The target was phospholipase A2 from Bombus pensylvanicus.

Target sequence: IIYPGTLWCGNGNIANGTNELGLWKETDACCRTHDMCPDIIEAHGSKHGLTNPADYTRLNCECDEEFRHCLHNSGDAVSAAFVGRTYFTILGTQCFRLDYPIVKCKVKSTILRECKEYEFDTNAPQKYQWFDVLSY

Starting antibody Fv, with VH and VL each numbered sequentially: VH: QVQLVQSGAEVKKPGASVKVSCKASGYFSDIDEINWMRQAPGQGLEWMGWIIVDNGIKKYADKFQGRVTFTLDTSISTAYMELSRLRSDDTAVYYCARRDFITAGFDYWGQGTLVTVSS VL: DVVMTQSPLSLPVTLGQPASISCRSSQSLVLFKGLQLLHWYLQKPGQSPQLLIYKVSNRYSGVPDRFSGSGSGTDFTLKISRVEAEDVGVYYCMQSTFLPFTFGQGTKLEIK

Backbone model:
Amino acid sequence: IIYPGTLWCGNGNIANGTNELGLWKETDACCRTHDMCPDIIEAHGSKHGLTNPADYTRLNCECDEEFRHCLHNSGDAVSAAFVGRTYFTILGTQCFRLDYPIVKCKVKSTILRECKEYEFDTNAPQKYQWFDVLSY
Amino acid sequence: QVQLVQSGAEVKKPGASVKVSCKASGYFSDIDEINWMRQAPGQGLEWMGWIIVDNGIKKYADKFQGRVTFTLDTSISTAYMELSRLRSDDTAVYYCARRDFITAGFDYWGQGTLVTVSS
Amino acid sequence: DVVMTQSPLSLPVTLGQPASISCRSSQSLVLFKGLQLLHWYLQKPGQSPQLLIYKVSNRYSGVPDRFSGSGSGTDFTLKISRVEAEDVGVYYCMQSTFLPFTFGQGTKLEIK
């Protein structure tokens, strides 16, 4: 199922090729880039020493960060806000990346309690681990 | 515990406009949406649209596009819905509701505002 | 627009007996392979609607455990294991997966 006016936003895609975009072109292009993320862990899958417990795919943090930025800059403001709020705020996913080990969360958001700022052990080797995504 | 308090009942003539207020007992959160619904006598609920508190982005249901305006005054925690060119079939109870991000549903509703449109 | 269809529209029930209300959407409400924003509301006589069940099966704060929700995709059910007098009113399903948000027609529950 795809958000009306898009080909790439939602549960899969219905595009006939990677160059095809729907009526909400800027928001749909953001979703297309996000769908093409090269580093993912499918629902209940394992990669990088991590297991994804969710019923949906989780992505490398770079892909989610790019998606967030893309939506905030979209000229299709209503569709971008709805898509962004659904993905980042309501779904509340986590992303993964290689970084120094997390010691603790330094700053949490007031309402949803996602971690906004982490403390790292910069004396240890880097590893893949889960990070909260910020609400939209 | 958030309360949404709406303005009082209104009687209007066809062609007039009505503006319904919806005041929150606390401050609106930046991530809140304020949604508007109406319910004609003996009928079901109908979604009219929403406004995002953080940035004022709004979506009107197609049926009301061109006749309805949502506004916010965040300094007094109040949302407004204005409906113009009223017809007799606009007679209804109008509700505001908060869309909660944990539930993604309408967790707090105003008490409703009866708008009667009669000649 | 996603059409939400409730059945039955009128539901007379004997006190203490179970009740079941069906809600069907015109298209699947599944998003991101797991998120389904299907909610149930009760509007008691003379009152504003109140949230009962969110995201298919989660009871809202203060809702008795005799209320339960289930379903997936296009077919959803609200069940009341033992109807009490305070359960009288009109029950609505509502989806917030897609814009515009849409409600079912309502099911009026009455004690017979």

Every structure and every verdict on binding here was computed, not measured.

## Trial 1: Three peripheral residues

VH Ser29Lys and VL Val30Thr/Lys33Ser replaced residues that only grazed the target, at Ile111, at Ile1 and Asn11, and at Asp55, respectively. The changes were expected to weaken binding greatly, so the starting design remained the incumbent, the best design so far. No reliable pose emerged, leaving no contacts to explain the loss.

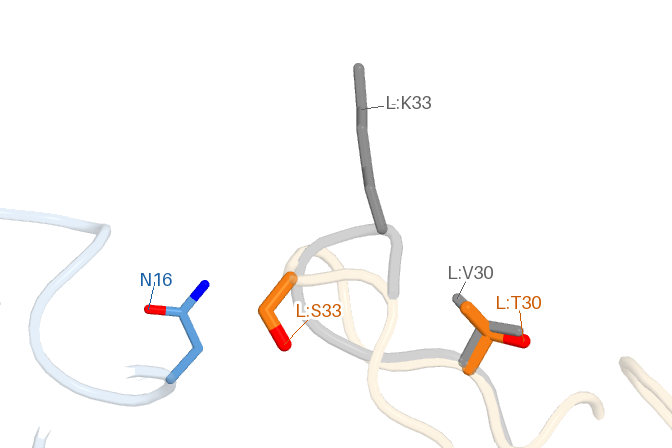
VL Val30Thr/Lys33Ser with target Asn16, the old binder laid onto the new pose, with old side chains gray, new ones orange and target residues blue. Dashes in these pictures mark polar contacts in a single prediction; some don't hold up in repeat predictions, and the text doesn't count them.

## Trial 2: VH 31, VL 33 and VL 97

VH Ile31Leu came with VL Lys33Gln/Thr97Ser. The backbone of VH Ile31 had hydrogen-bonded to target Arg85, while VL Lys33 brushed target Asp55 and VL Thr97 brushed target Tyr3 and Phe82. In the prediction, the set appeared neutral, and it was not kept.

In a shifted pose, VH Leu31 retained the bond and reached target Leu112. VL Gln33 lay against target Tyr56 and Leu91 and bonded to the Thr57 backbone. VL Leu37 lost target Ile90, perhaps offsetting these gains.

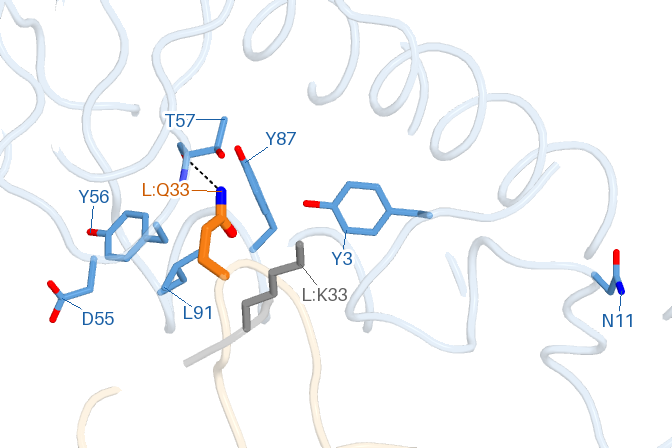
VL Lys33Gln with target Tyr56, Thr57 and Leu91.

## Trial 3: VL 97 alone

VL Thr97Ser removed a methyl group from a residue in faint contact with target Tyr3 and Phe82. The variant was predicted to bind more avidly than the incumbent and replaced it. The serine only skimmed target Phe82, so the contacts did not explain the gain.

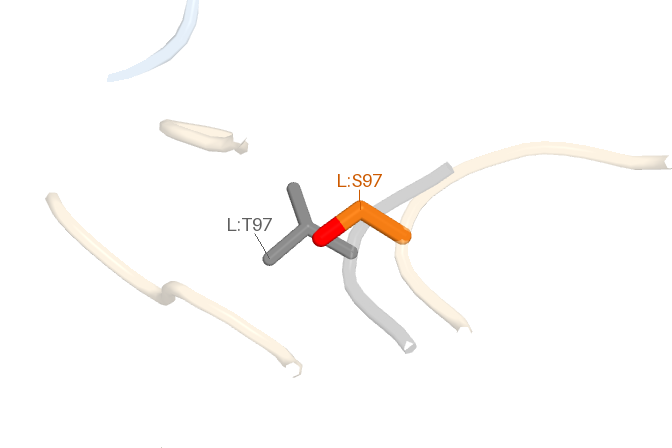
VL Thr97Ser, with no target residue close enough to draw.

## Trial 4: Position 31 in both chains

VH Ile31Lys was paired with VL Leu31Val. The isoleucine had rested on target Ile111 while bonding to Arg85, and the leucine had grazed target Thr86. The pair was expected to improve binding slightly and was carried forward.

VH Lys31 kept the backbone bond but lost the packing, VL Val31 settled against target Gly10, and VH Phe101 exchanged target Arg85 for Leu112. The shorter valine may have fitted more easily, but neither change was isolated.

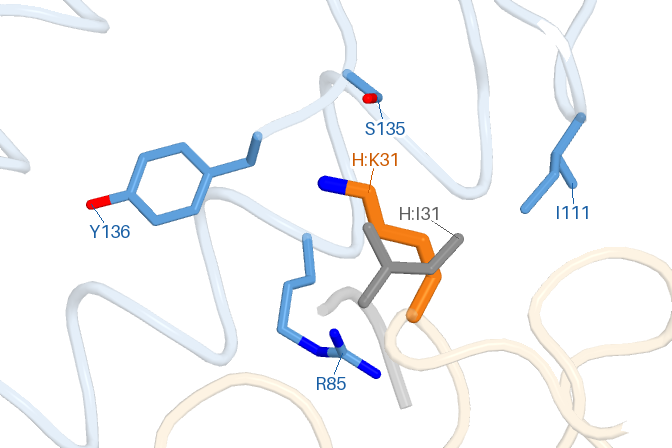
VH Ile31Lys with target Arg85, Ile111 and Ser135.

## Trial 5: Leucine at VH 31

VH Lys31Leu replaced a residue whose backbone bonded to target Arg85. As modelled, the change appeared neutral, and lysine stayed. Leucine preserved the bond and added hydrophobic contact with target Ile111 and Leu112. A main-chain hydrogen bond needs no particular side chain, which probably explained the tolerance.

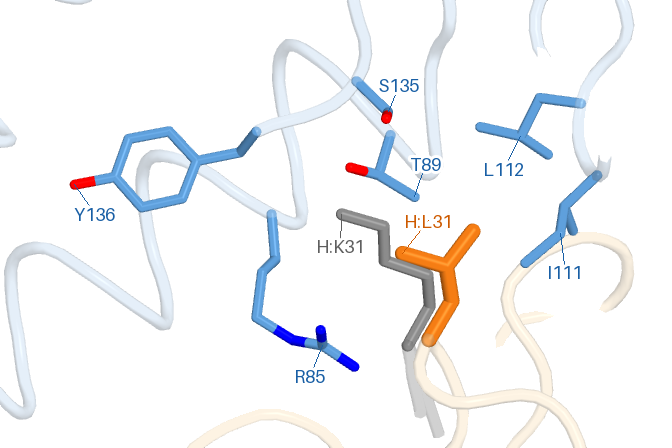
VH Lys31Leu with target Arg85, Ile111 and Leu112.

## Trial 6: The charge at VH 99

VH Arg99Gln removed a positive charge that lightly touched target Phe82 and Ile90. The variant was predicted to bind about as well as the incumbent and was set aside. Glutamine made no lasting target contact, while VH Phe101 and VH Ile102 met target Arg113, the former leaving Leu112. The original arginine apparently contributed little on balance.

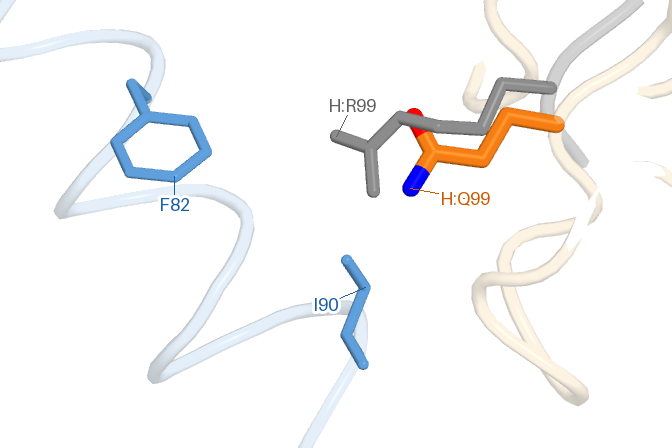
VH Arg99Gln with target Phe82 and Ile90.

## Trial 7: Threonine at VH 58

VH Lys58Thr shortened a residue that scarcely reached target Val78. It was expected to leave binding as it was and was not adopted. Threonine touched Val78 just as faintly, suggesting a marginal position. Elsewhere, VH Lys31 bonded to target Ser135 and VH Asp62 to target Asn16, while VH Trp50 lost target Phe82.

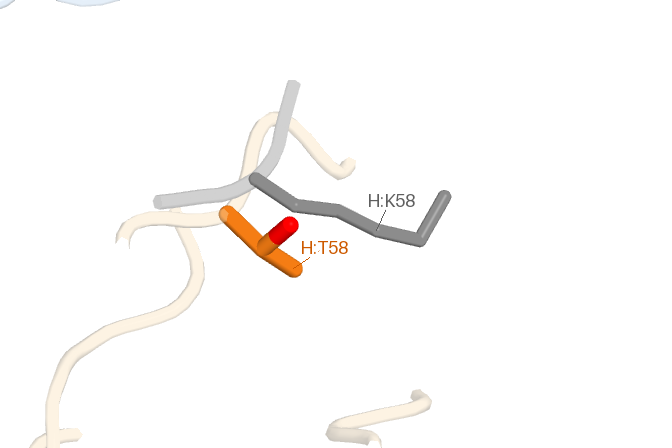
VH Lys58Thr, with no target residue within drawing distance.

## Trial 8: Tryptophan at VL 31

VL Val31Trp put a large aromatic group where valine had rested on target Gly10. In the prediction, it appeared to compromise binding, and valine was retained.

Tryptophan spread across target Ile1, Tyr3, Gly10 and Thr86. However, VL Phe32 lost target Thr86, VH Trp50 lost target Phe82, and VH Arg99 approached the like charge of target Arg85. The bulky ring may have made its contacts at the expense of better ones.

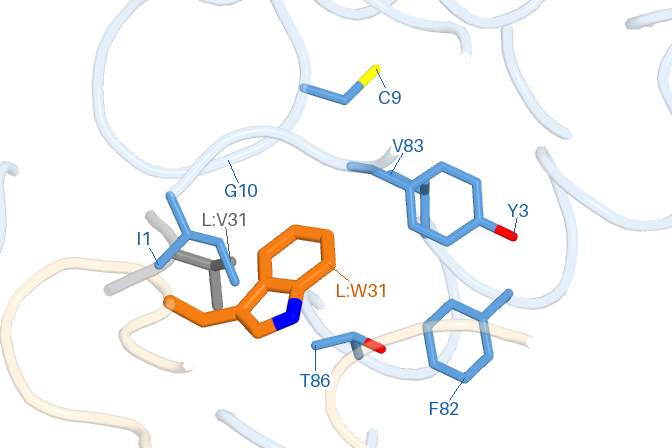
VL Val31Trp with target Ile1, Tyr3, Gly10 and Thr86.

## Trial 9: VH 30, VH 99 and VL 98

VH Asp30Pro/Arg99Gln accompanied VL Phe98His. The aspartate had no stable target contact, the arginine brushed target Phe82 and Ile90, and the phenylalanine lay on target Asn13. The variant was predicted to bind about as well as the incumbent, which stayed.

The pose moved, and VL His98 pressed against target Gly10 and bonded to its backbone. VH Ile52 lost target Arg85 and VH Phe101 lost target Thr89, so gains and losses may have cancelled.

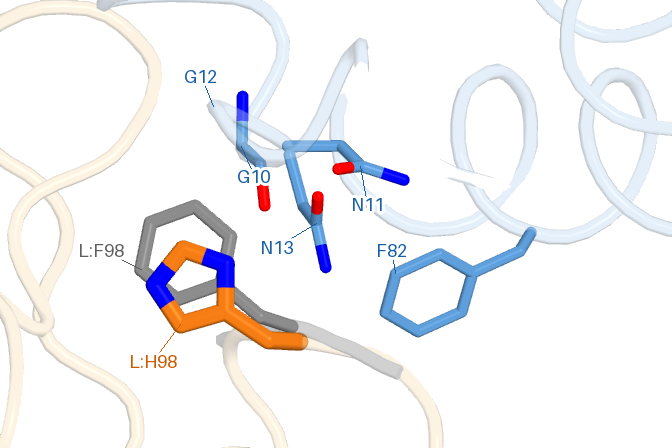
VL Phe98His with target Gly10, Asn11 and Asn13.

## Trial 10: VH 58, VH 101 and VL 98

VH Lys58Thr/Phe101Pro was combined with VL Phe98His. VH Lys58 had grazed target Val78, VH Phe101 had covered target Thr89, Ile111 and Leu112, and VL Phe98 had met target Asn13. The combination was expected to improve binding and became the incumbent.

VH Pro101 still contacted target Thr89 and Leu112, while the other new residues touched the target only lightly. VL Leu37 gained target Ile90, although VH Arg99 neared target Arg85. Proline restricts the backbone and may have steadied CDR-H3, but it was not tested alone, so the credit belonged to the set.

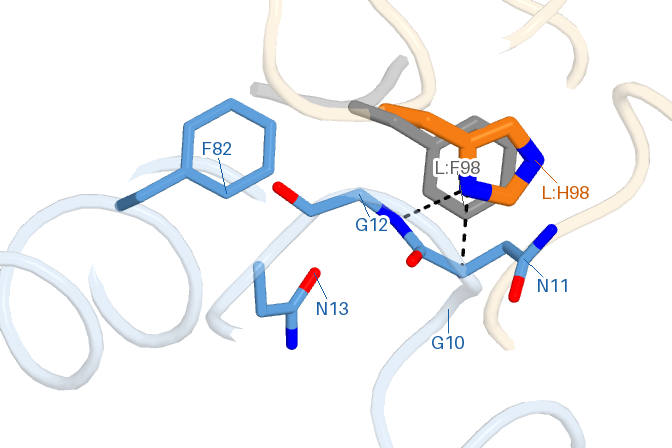
VL Phe98His with target Asn11, Asn13 and Phe82.

## Trial 11: Leucine and histidine

VH Lys31Leu joined VL Lys33His. VH Lys31 had hydrogen-bonded to target Arg85 and Ser135, and VL Lys33 had skimmed target Asp35, Asp55, Tyr56 and Thr57. By computation, the pair appeared neutral, and it was dropped.

Leucine traded the Ser135 bond for contact with target Ile111 and Leu112, plausibly an even exchange. Histidine stayed as loosely engaged as lysine, suggesting that a positive charge near these aspartates mattered little.

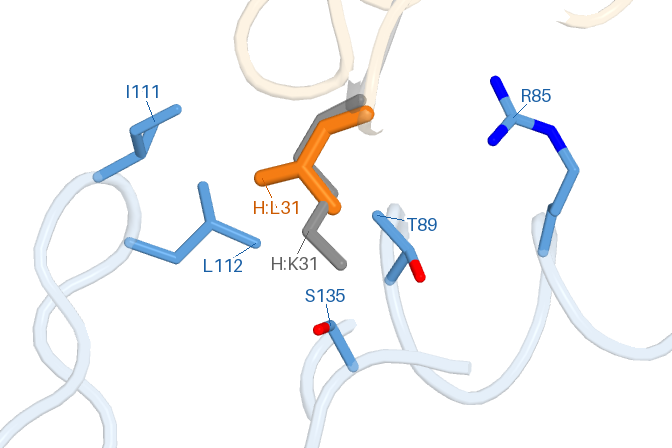
VH Lys31Leu with target Arg85, Ile111, Leu112 and Ser135.

## Trial 12: Tyrosine and histidine

VH Lys31Tyr and VL Lys33His replaced the same lysines, one bonded to target Arg85 and Ser135, the other loosely beside target Asp55 and its neighbours. The variant was predicted to bind about as avidly as the incumbent, so both lysines remained.

Tyrosine kept the Arg85 bond, added one to target Ser109 and lay against Ile111, Leu112 and Ser135. Histidine bonded to the backbones of target Ile2 and Gly5. Such polar contacts may only have repaid the cost of displacing water.

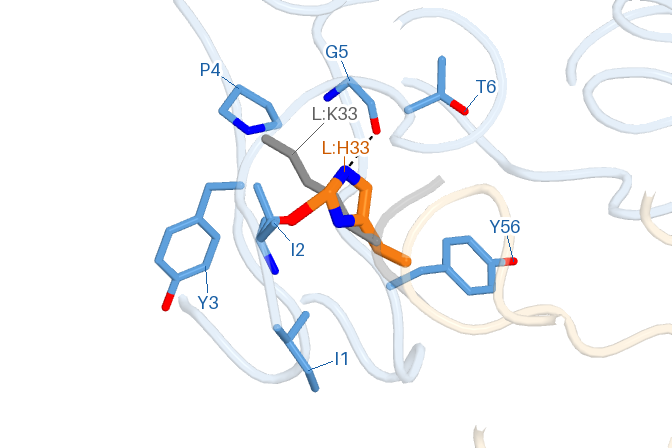
VL Lys33His with target Ile2, Tyr3, Pro4 and Gly5.

## Trial 13: The ring at VL 32

VL Phe32Leu removed a ring nestled against target Phe67, Thr86 and Tyr87. It was expected to leave binding unchanged, and phenylalanine stayed. The binder repositioned, with leucine meeting target Pro4, Leu7, Tyr56 and Leu91. One largely hydrophobic patch seemed to substitute for another.

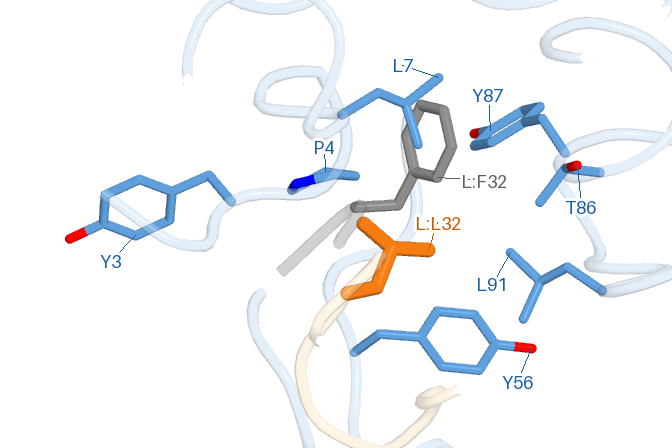
VL Phe32Leu with target Pro4, Leu7, Tyr56, Tyr87 and Leu91.

## Trial 14: Three VL positions

In VL Lys33His/His98Phe/Pro100Asn, the lysine had brushed target Asp55 and nearby residues, the histidine had grazed target Asn11 and Phe82, and the proline had no persistent contact. As modelled, the set appeared neutral and was not retained.

In an altered pose, VL His33 bonded to target Asn11 and VL Phe98 met target Ile1, Tyr3 and Pro4, while VL Asn100 found no steady partner. The contacts did not reveal why no gain followed.

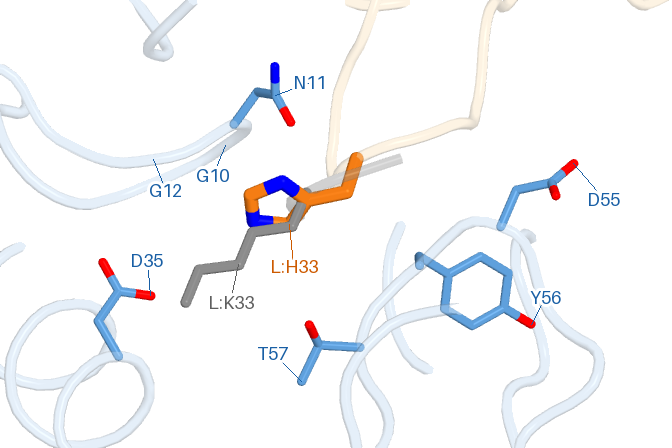
VL Lys33His with target Asn11, Asp55 and Tyr56.

## Trial 15: Two glycines and a reversion

VH Thr58Lys/Pro101Gly came with VL Lys33Gly. The proline had rested on target Thr89 and Leu112, whereas the threonine only skimmed target Val78 and the lysine the area around target Asp55. The variant was predicted to bind slightly less avidly than the incumbent and was discarded.

The pose shifted, and VH Gly101 made only glancing contact with target Thr89, Ile90 and Leu112. Lost packing and more flexible loops were plausible causes, though no single change could be blamed.

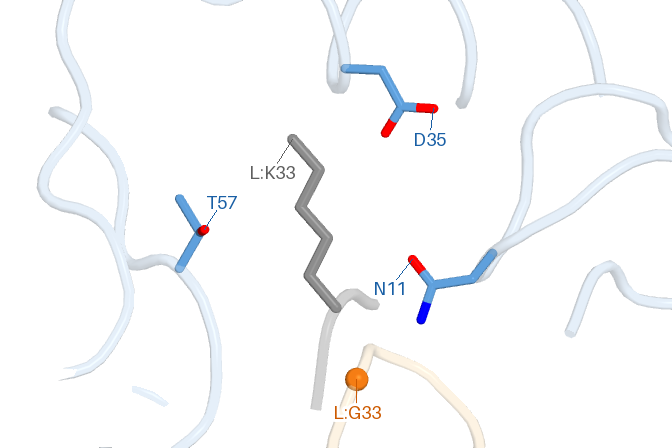
VL Lys33Gly with target Asn11, Asp35 and Thr57.

## Trial 16: Methionine at VH 104

VH Ala104Met lengthened a small side chain seated against target Ile90. In the prediction, it appeared to compromise binding severely, and alanine was kept.

Methionine reached both target Ile90 and Leu91, but the binder moved. VH Glu33 lost its salt bridge to target Arg85, and VH Lys31 its bond to target Ser135. The site probably lacked room for methionine without disturbing these interactions.

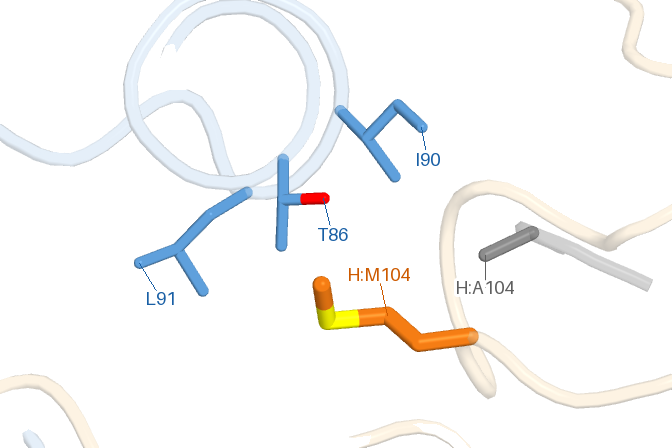
VH Ala104Met with target Thr86, Ile90 and Leu91.

## What the predictions favored

The overall best was the design from trial 10, carrying VH Ile31Lys/Lys58Thr/Phe101Pro and VL Leu31Val/Thr97Ser/Phe98His. It was predicted to bind far better than the start, with a confidently modelled interface.

Final sequence: VH: QVQLVQSGAEVKKPGASVKVSCKASGYFSDKDEINWMRQAPGQGLEWMGWIIVDNGITKYADKFQGRVTFTLDTSISTAYMELSRLRSDDTAVYYCARRDPITAGFDYWGQGTLVTVSS VL: DVVMTQSPLSLPVTLGQPASISCRSSQSLVVFKGLQLLHWYLQKPGQSPQLLIYKVSNRYSGVPDRFSGSGSGTDFTLKISRVEAEDVGVYYCMQSSHLPFTFGQGTKLEIK

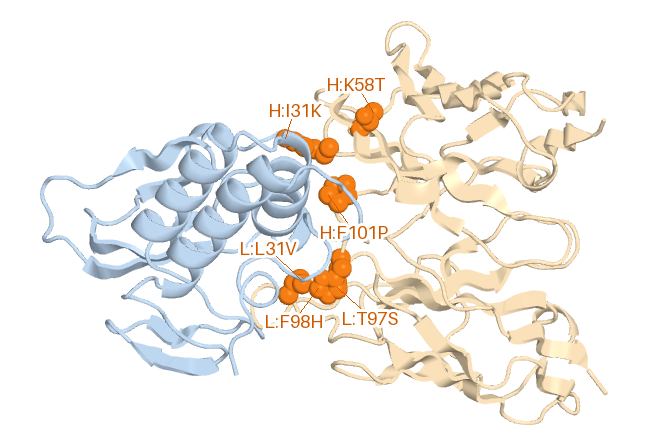
The whole final complex, with the target pale blue, the binder pale orange and side chains that differ from the start as orange spheres.

The predictions favored a largely hydrophobic grip on the target's helical stretch from Val78 to Leu91. VH Trp50, Ile57 and Lys59 covered target Val78, while VL Leu99 and Phe101 met target Phe82. VH Ala104 and VL Leu37 held target Ile90, and VL Leu35 met target Leu91. The polar anchor appeared to be target Arg85, engaged by acidic VH Glu33 and the backbone of VH 31.

The preferred side chains were small at VH 104 and VL 97, and compact at VL 31. VL 32 accepted either phenylalanine or leucine, VH 31 accepted lysine, leucine or tyrosine, and proline at VH 101 belonged to the best combination. The predictions argued against bulk at VH 104 or VL 31, against VH Ser29Lys combined with VL Val30Thr/Lys33Ser, and mildly against the set with two glycines. Extra contacts around the rim seldom improved predicted binding, so a good fit around target Arg85 and Ile90 seemed the higher priority.